The target is a DUF1971 domain-containing protein from an uncultured Tateyamaria species.

Target sequence: MPATRSLPNGVEKYAESPLFAAGKVPESLQKSHSTKSGTYARLVVTAGQVQYFLVGESTRVATINVGDTFVILPMEKHFVQVTDDAEFYLEFCR

Starting antibody Fv, numbered sequentially along each chain: VH: EVQLVESGGGLVQPGGSLRLSCAASGFTISEYYMHWVRQAPGQGLEWVAYISLVYEYTSYADSVKGRFTISADTSKNTAYLQMNSLRAEDTAVYYCAREYNDDDPYASGPGMGYWGQGTLVTVSS VL: DIQMTQSPSSLSASVGDRVTITCRASQSIYRFLAWYQQKPGKAPKLLIYSATTLQSGVPSRFSGSRSGTDFTLTISSLQPEDFATYYCQQNLHRSQQITFGQGTKVEIK

The predicted pose of the binder on its target:
Amino acid sequence: MPATRSLPNGVEKYAESPLFAAGKVPESLQKSHSTKSGTYARLVVTAGQVQYFLVGESTRVATINVGDTFVILPMEKHFVQVTDDAEFYLEFCR
Amino acid sequence: EVQLVESGGGLVQPGGSLRLSCAASGFTISEYYMHWVRQAPGQGLEWVAYISLVYEYTSYADSVKGRFTISADTSKNTAYLQMNSLRAEDTAVYYCAREYNDDDPYASGPGMGYWGQGTLVTVSS
Amino acid sequence: DIQMTQSPSSLSASVGDRVTITCRASQSIYRFLAWYQQKPGKAPKLLIYSATTLQSGVPSRFSGSRSGTDFTLTISSLQPEDFATYYCQQNLHRSQQITFGQGTKVEIK
Repeated sequence: MPATRSLPNGVEKYAESPLFAAGKVPESLQKSHSTKSGTYARLVVTAGQVQYFLVGESTRVATINVGDTFVILPMEKHFVQVTDDAEFYLEFCR
Repeated sequence: EVQLVESGGGLVQPGGSLRLSCAASGFTISEYYMHWVRQAPGQGLEWVAYISLVYEYTSYADSVKGRFTISADTSKNTAYLQMNSLRAEDTAVYYCAREYNDDDPYASGPGMGYWGQGTLVTVSS
Repeated sequence: DIQMTQSPSSLSASVGDRVTITCRASQSIYRFLAWYQQKPGKAPKLLIYSATTLQSGVPSRFSGSRSGTDFTLTISSLQPEDFATYYCQQNLHRSQQITFGQGTKVEIK
């Protein structure tokens, strides 16, 4: 799993999600879903760990720790699982 | 056409409760952030709460935490504000508002593009 | 919490004047700022979002600008229908709080 996926030049943050905590992560994020065409996201972990699962032949893709960020590509089908102490938010870019 | 219609305001004694409704038409509330914003007589705007149904997430201003609850009923396309333990300083016109966005329910909108007419809540003995 | 300091609190101006209203955020909010117009007895109306983008149907005499944490709403040539109260609003959602400035009343002179 490439830890170095980066945003294209000229892509800027335009929105954010709320800050999510373990036990209150929405079911929609824990089931397979995707961003729409042309929208990138960065997953930012502020406590604990988040596991990002790319839906396809392989089921496990990346573990994201505090201080890491992770780029989610447009229309990429995925879901997340988190540790009991996790906190994270999303940055939406286009 | 997007419309928001608030109801449920009225006169209530301190310590009392009211439930405000925001009936939405022209869009599906489950796809947007919905807000309550209030304005005391002669005063500025004060944000109260928002709900995102995609995220099952609510957030509240510090002044109302523990006393107010925002919720929604998707079958009625209606958002609610349950107000408990009301105080004189809660006296205001209460507006509901929807964020303006580009049809991505996961991304927040850049501002509140649609507003209702407001409903007056008066808390007085 | 993110504080929005709006200035001035009120101003008097004539039709045709250039009017400038400022908001300063207590910390970086990037471009997550909106401007609203409110007339007495009416709900607020969104004028500008993302600091600089005009909402559909808003006259081009309105413009927004940003320099760091300082934001400006400009009305290039004030019209009679522009006498109203204006509010800035930050909406950085990871903060979990939404904050309005205290408002600027624009009065006819």

Every structure and every change in binding here comes from computation, not measurement.

Is heavy Tyr55Leu + light Arg94Tyr predicted to strengthen the hold on the target? Tyr55, in CDR-H2, packs against target Ser17, Pro18, Phe20, Pro26 and Leu29. Light Arg94, in CDR-L3, forms a salt bridge with target Glu16 and hydrogen bonds with Tyr89 and the Ser17 backbone, though it lies near the like charge of Lys13.

Prediction: No, binding gets weaker, and the starting design remains the working design. The complex cannot be modelled reliably, so new contacts are unknown. Losing the ring, the charge or both may be responsible.

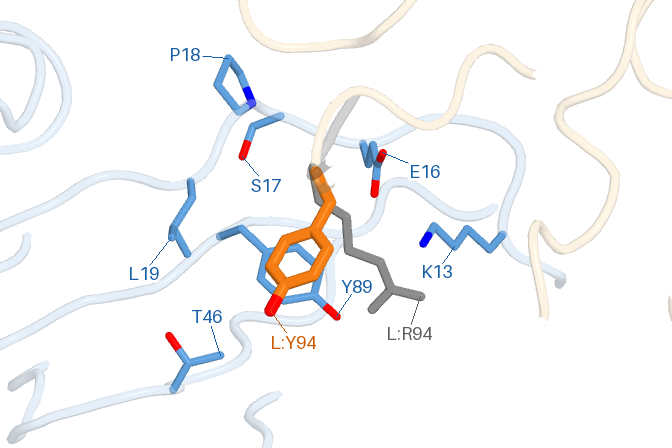
Light Arg94Tyr near target Lys13, Glu16, Ser17 and Tyr89, with the old side chain gray, the new one orange and target residues blue. Each close-up shows one of several predicted models, with close polar atoms joined by dashes; some don't hold up in repeat predictions, and the text doesn't count them.

What is the expected effect of light Leu92Ser + His93Lys? In CDR-L3, Leu92 rests against target Glu16, while His93 only grazes Glu16, Ser17 and Pro18.

Prediction: Binding is enhanced, and both swaps enter the working design. Ser92 just brushes Glu16, and Lys93 packs against Pro18. Heavy Glu56 reaches target Pro26, while heavy Asp102 loses its salt bridge to target Arg94. A small polar residue may suit the acidic neighbour better than leucine, and lysine's long stem may suit the proline, but their shares cannot be separated.

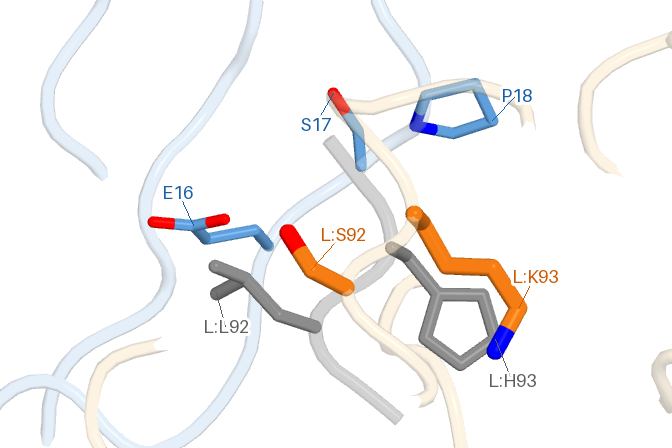
Light Leu92Ser + His93Lys beside target Glu16, Ser17 and Pro18.

Does light Thr52Ser + Asn91Val leave predicted affinity intact? Neither Thr52 in CDR-L2 nor Asn91 in CDR-L3 keeps contact with the target.

Prediction: Yes, affinity is intact, and neither swap is kept. The new residues also stay clear of the target, which probably explains the tie. Heavy Asp102 regains its salt bridge, and heavy Glu56 leaves target Pro26.

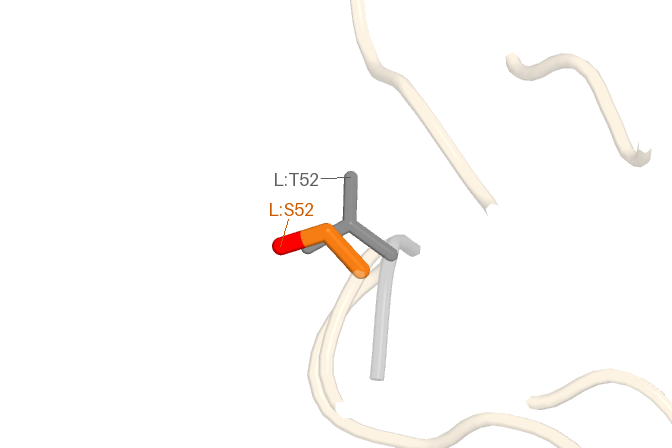
Light Thr52Ser, with no target residue close enough to draw.

Can you tell whether heavy Ser108Asp improves modelled affinity? Ser108, in CDR-H3, hydrogen bonds to the backbone of target Glu16.

Prediction: No, affinity is steady, and the working design stands. Asp108 finds no lasting partner. Heavy Tyr106 and Ala107 lose their packing, while heavy Asp102 meets target Tyr14 and Phe92, and heavy Pro105 forms a backbone hydrogen bond with target Arg94. The loop seems to trade one arrangement for a comparable one.

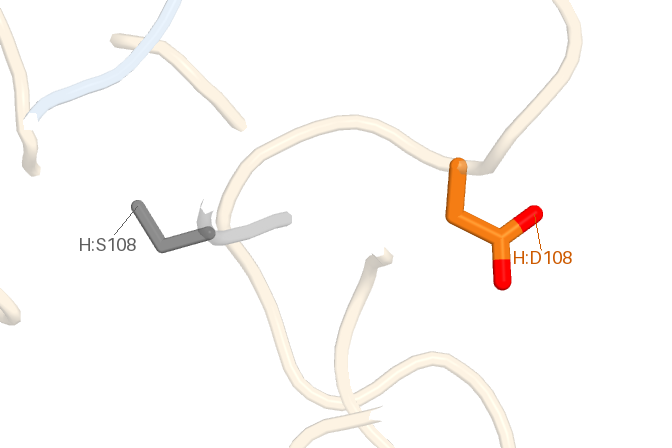
Heavy Ser108Asp, with the old binder laid onto the new pose and no target residue close enough to draw.

How would you sum up the predicted consequence of heavy Gly109Thr? Gly109 sits in CDR-H3 without a stable target contact.

Prediction: Enhanced binding, so Thr109 joins the working design. It touches target Tyr14 and Arg94 only lightly, but heavy Asp102 gains a backbone hydrogen bond to target Lys36 and recovers the salt bridge to target Arg94. Replacing flexible glycine with a branched residue may steady the loop in a useful shape.

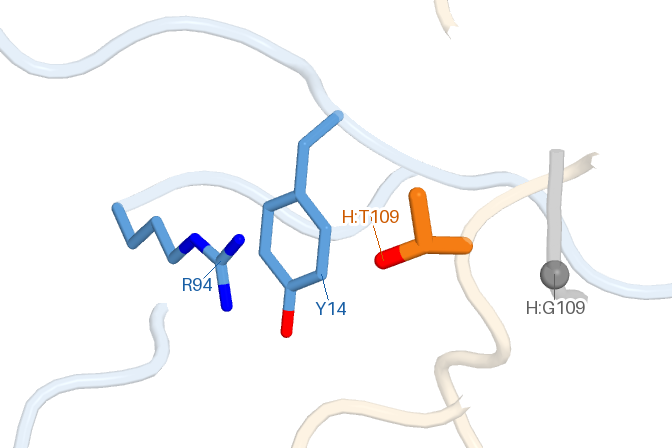
Heavy Gly109Thr near target Tyr14 and Arg94.

Should we expect heavy Tyr55Ile + light Phe32Leu to tighten the grip? Tyr55 now covers target Ser17, Pro18, Phe20 and Pro26. Phe32, in CDR-L1, lies along the target strand from Lys13 to Glu16.

Prediction: No, binding gets much weaker, and both swaps are dropped. Ile55 retains only Pro18 and Phe20, and Leu32 only Tyr14 and Glu16. Heavy Val54 loses its backbone hydrogen bond to target Ser28, and fresh contacts from heavy Tyr33, Tyr57 and Asp104 do not compensate. Branched side chains probably cover these surfaces less well than flat rings, though either swap could dominate.

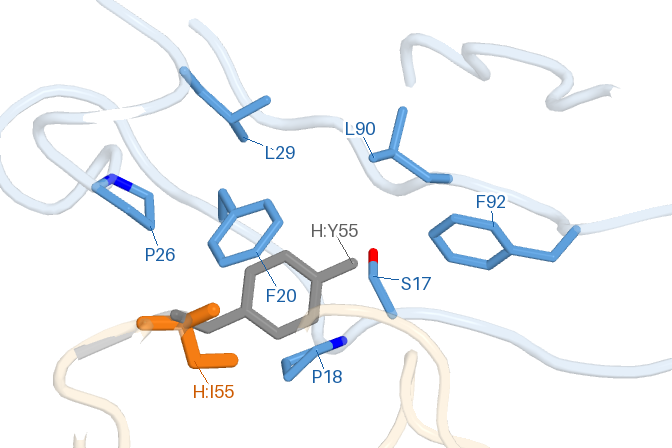
Heavy Tyr55Ile among target Ser17, Pro18, Phe20 and Pro26.

In short, what should heavy Ala107Ser + Ser108Thr do to computed binding? Ala107, in CDR-H3, nestles against target Tyr14 and Phe92, and Ser108 now merely skims target Ala15.

Prediction: Binding is diminished, so the working design is unchanged. Ser107 keeps the packing and adds a hydrogen bond to Tyr14, while Thr108 brushes Tyr14 and Ala15. These contacts do not explain the loss. One possibility is that burying a hydroxyl between aromatic rings costs more than its hydrogen bond repays.

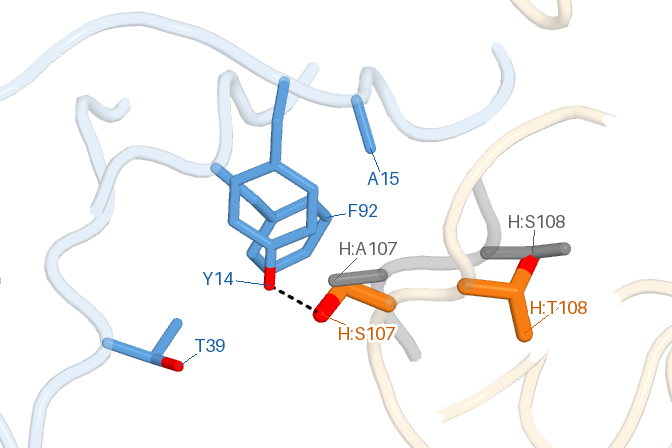
Heavy Ala107Ser + Ser108Thr near target Tyr14, Ala15 and Phe92.

Does predicted affinity stay intact with heavy Asp102Trp? Asp102, in CDR-H3, has a salt bridge to target Arg94 and a backbone hydrogen bond to target Lys36.

Prediction: No, affinity drops sharply, and the swap is discarded. Trp102 holds no steady contact. Heavy Ala107 comes away from target Tyr14 and Phe92, and heavy Val54 from Ser28, although heavy Asp103 and Pro105 find new partners. A bulky neutral ring cannot pair with these positive charges as aspartate can, and it seems to displace the loop as well.

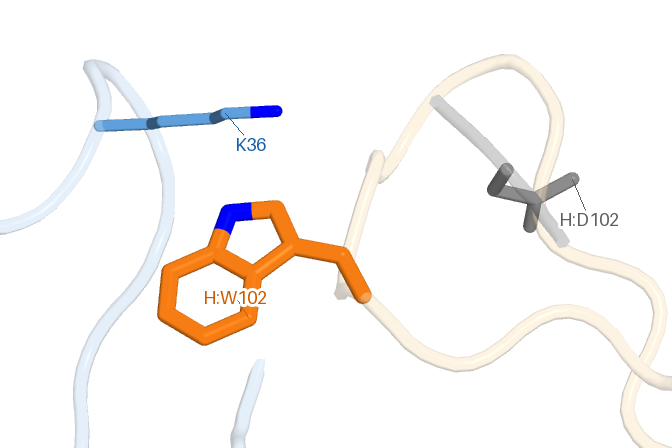
Heavy Asp102Trp and target Lys36, with the old binder laid onto the new pose.

Would you expect heavy Ile29Val + light Arg31Lys to improve affinity? Ile29, in CDR-H1, stays off the target, while Arg31, in CDR-L1, makes a salt bridge with target Glu12.

Prediction: Yes, affinity improves, and the working design takes both swaps. Val29 is also out of contact, and Lys31 preserves the salt bridge. The contacts leave the gain unexplained; a subtle change in loop packing or in the geometry of the charge pair is possible.

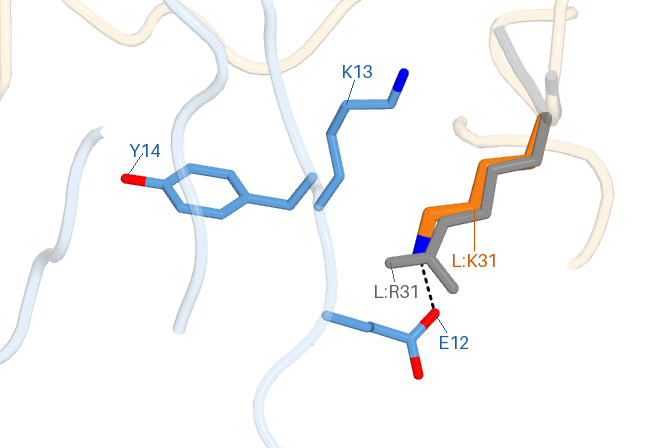
Light Arg31Lys beside target Glu12, Lys13 and Tyr14.

What is the modelled consequence of heavy Asp104Glu + light Tyr30Glu? Asp104, in CDR-H3, leans on target Lys36. Tyr30, in CDR-L1, packs against target Lys13 and hydrogen bonds to its backbone.

Prediction: Essentially unaltered binding, and neither swap is carried forward. The longer Glu104 reaches target Thr35, Thr39 and the Lys36 backbone. Glu30 forms a salt bridge with Lys13 but sits near the like charge of target Glu16. Heavy Glu56 loses its contacts, and heavy Asp102 its bond to Lys36. Gains and losses appear to cancel.

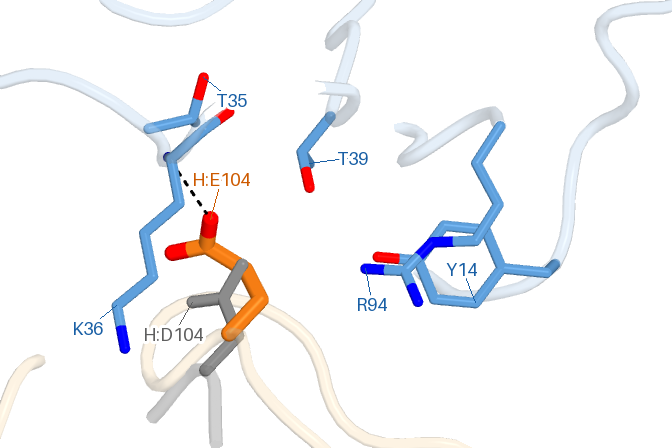
Heavy Asp104Glu near target Thr35, Lys36 and Thr39.

Is light Phe32Arg + Lys93His predicted to strengthen binding? Phe32 spans target Lys13 to Glu16, while Lys93 now only skirts Glu16 to Leu19.

Prediction: No, binding gets far weaker, and the working design stays. Arg32 makes only glancing contact with Tyr14, Ala15 and Glu16, and His93 hydrogen bonds to the Glu16 backbone. Heavy Tyr57 leaves target Phe20, and light Tyr30 loses its hydrogen bond. Flexible, charged arginine is probably a poor substitute for a ring lying along a strand, though restoring His93 may also cost something.

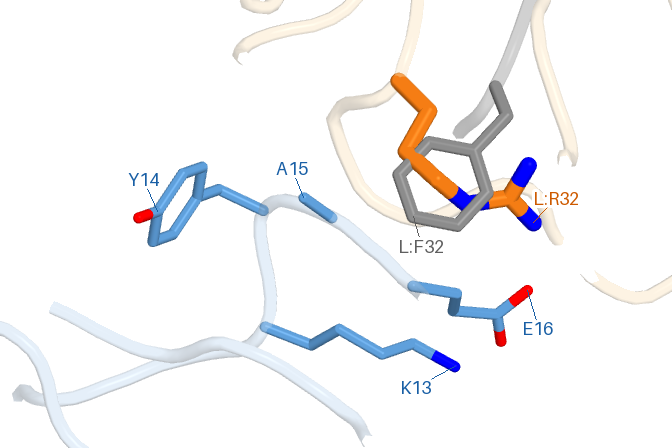
Light Phe32Arg along target Lys13, Tyr14, Ala15 and Glu16.

What effect do you expect from light Tyr30His? Tyr30 offers target Lys13 both packing and a hydrogen bond to its backbone.

Prediction: No appreciable effect, and Tyr30 is retained. His30 keeps the packing without the hydrogen bond, while heavy Asp102 adds a salt bridge to target Lys36. Since glutamate was also tolerated in its pair, this position seems undemanding so long as it meets Lys13.

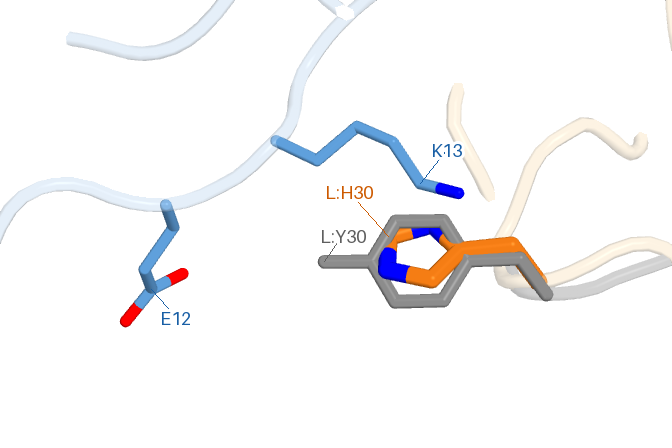
Light Tyr30His beside target Glu12 and Lys13.

Does heavy Ala107Gly + light Lys93Val preserve computed affinity? Ala107 sets its methyl group against target Tyr14 and Phe92, and Lys93 lightly touches Glu16 to Leu19.

Prediction: No, affinity drops steeply, and both swaps are set aside. No trustworthy pose emerges to show new contacts. Glycine removes the methyl and may loosen the loop, while valine removes a positive charge near Glu16; either could matter.

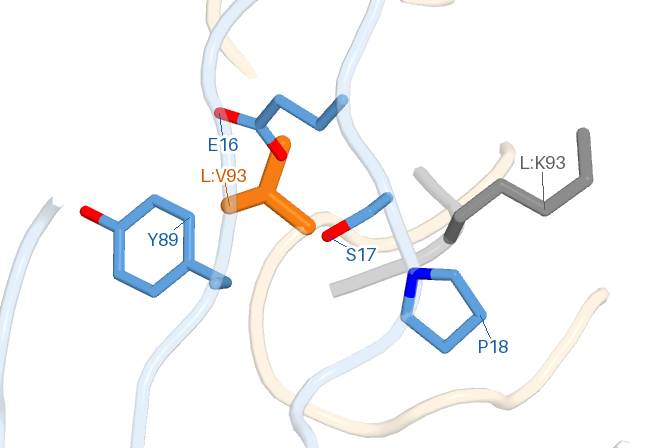
Light Lys93Val near target Glu16, Ser17 and Pro18, with the variant laid onto the earlier design's pose.

Can you say whether heavy Asp104Phe improves predicted affinity? Asp104 lies against target Lys36.

Prediction: No, affinity drops, and Asp104 stays. Phe104 makes no lasting contact. Heavy Asp103 moves onto target Lys36 and Thr39, heavy Tyr106 reaches target His33, and light Arg94 loses its packing against Glu16. This polar patch appears to accept aspartate or glutamate more readily than a hydrophobic ring.

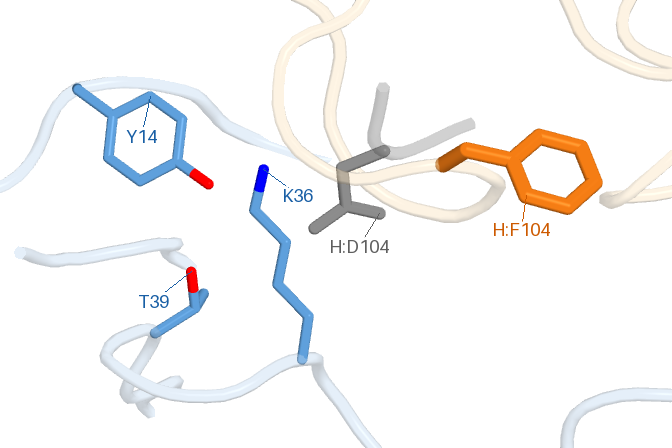
Heavy Asp104Phe near target Tyr14, Lys36 and Thr39.

How would you summarise the expected binding of heavy Val54His + Tyr55Trp? Val54 makes a backbone hydrogen bond to target Ser28, and Tyr55 now rests on Ser17, Pro18 and Phe20.

Prediction: About unaltered, so the working design is kept. His54 only grazes target His33, while Trp55 holds tyrosine's contacts and extends to Leu29, Leu90 and Phe92. The larger ring seems to suit this hydrophobic patch, but any benefit may be offset by losing the Ser28 bond and heavy Asp102's links to target Lys36 and Arg94.

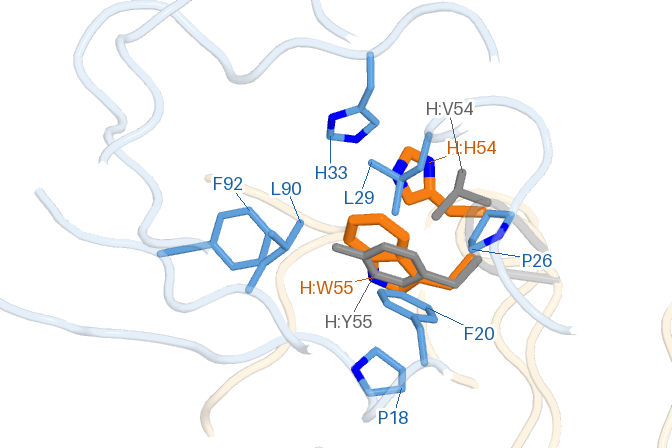
Heavy Val54His + Tyr55Trp among target Pro18, Phe20, Leu29, His33, Leu90 and Phe92.

Is heavy Ala107Leu + light Phe32Asn expected to strengthen the hold? Both old residues press on target Tyr14, with Ala107 also meeting Phe92, and Phe32 also meeting Lys13, Ala15 and Glu16.

Prediction: No, binding gets much weaker, and neither swap is adopted. The pose is too uncertain to read. Leucine may crowd a space that suits alanine, and asparagine lacks phenylalanine's broad face, but the trial cannot apportion the loss.

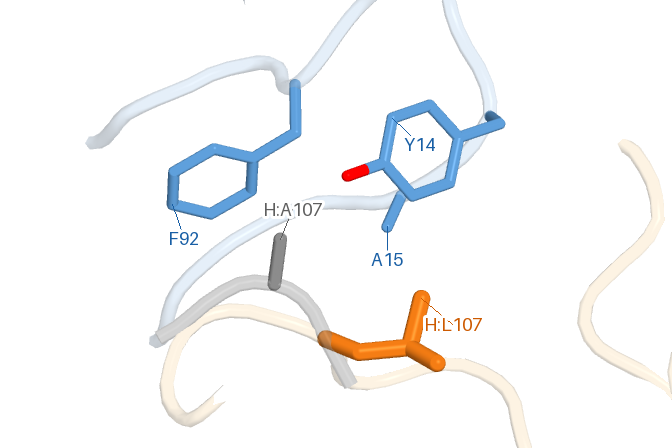
Heavy Ala107Leu near target Tyr14, Ala15 and Phe92.

The best design overall carries heavy Ile29Val + Gly109Thr and light Arg31Lys + Leu92Ser + His93Lys. It is predicted to bind far better than the start, with moderate confidence in the modelled interface.

Final sequence: VH: EVQLVESGGGLVQPGGSLRLSCAASGFTVSEYYMHWVRQAPGQGLEWVAYISLVYEYTSYADSVKGRFTISADTSKNTAYLQMNSLRAEDTAVYYCAREYNDDDPYASTPGMGYWGQGTLVTVSS VL: DIQMTQSPSSLSASVGDRVTITCRASQSIYKFLAWYQQKPGKAPKLLIYSATTLQSGVPSRFSGSRSGTDFTLTISSLQPEDFATYYCQQNSKRSQQITFGQGTKVEIK

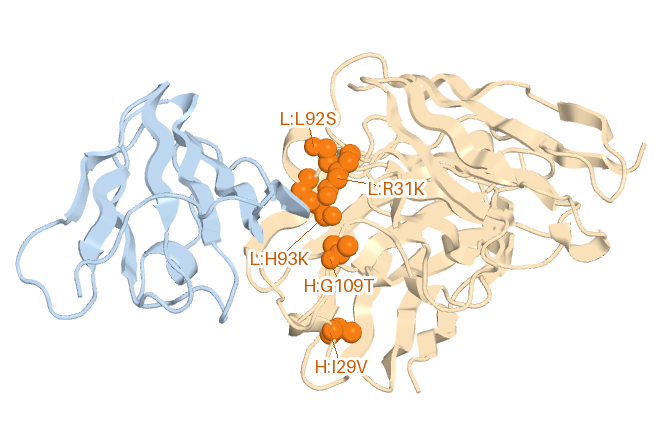
The whole final complex, with the target pale blue, the binder pale orange and side chains that differ from the start as orange spheres.

So what does this target want? The predictions favor aromatic rings at light 32, along target Lys13 to Glu16, and at heavy 55, which shares Pro18 and Phe20 with heavy Tyr57. They favor small, nonpolar alanine at heavy 107, beside heavy Tyr106, against target Tyr14 and Phe92. The evidence at 32, 55 and 107 comes from paired swaps, so each preference is an inference.

Around that packing, the predictions favor complementary charges: light Lys31 for target Glu12, light Arg94 for target Glu16, and acidic heavy 102 and 104 near target Lys36 and Arg94. Threonine is preferred to glycine at heavy 109, and light Ser92 with Lys93 to the original pair. Light 30 is more forgiving. What they disfavor is a bulky ring at heavy 102 or 104, and any of the tested pairs that remove the ring from light 32 or heavy 55 or replace heavy Ala107.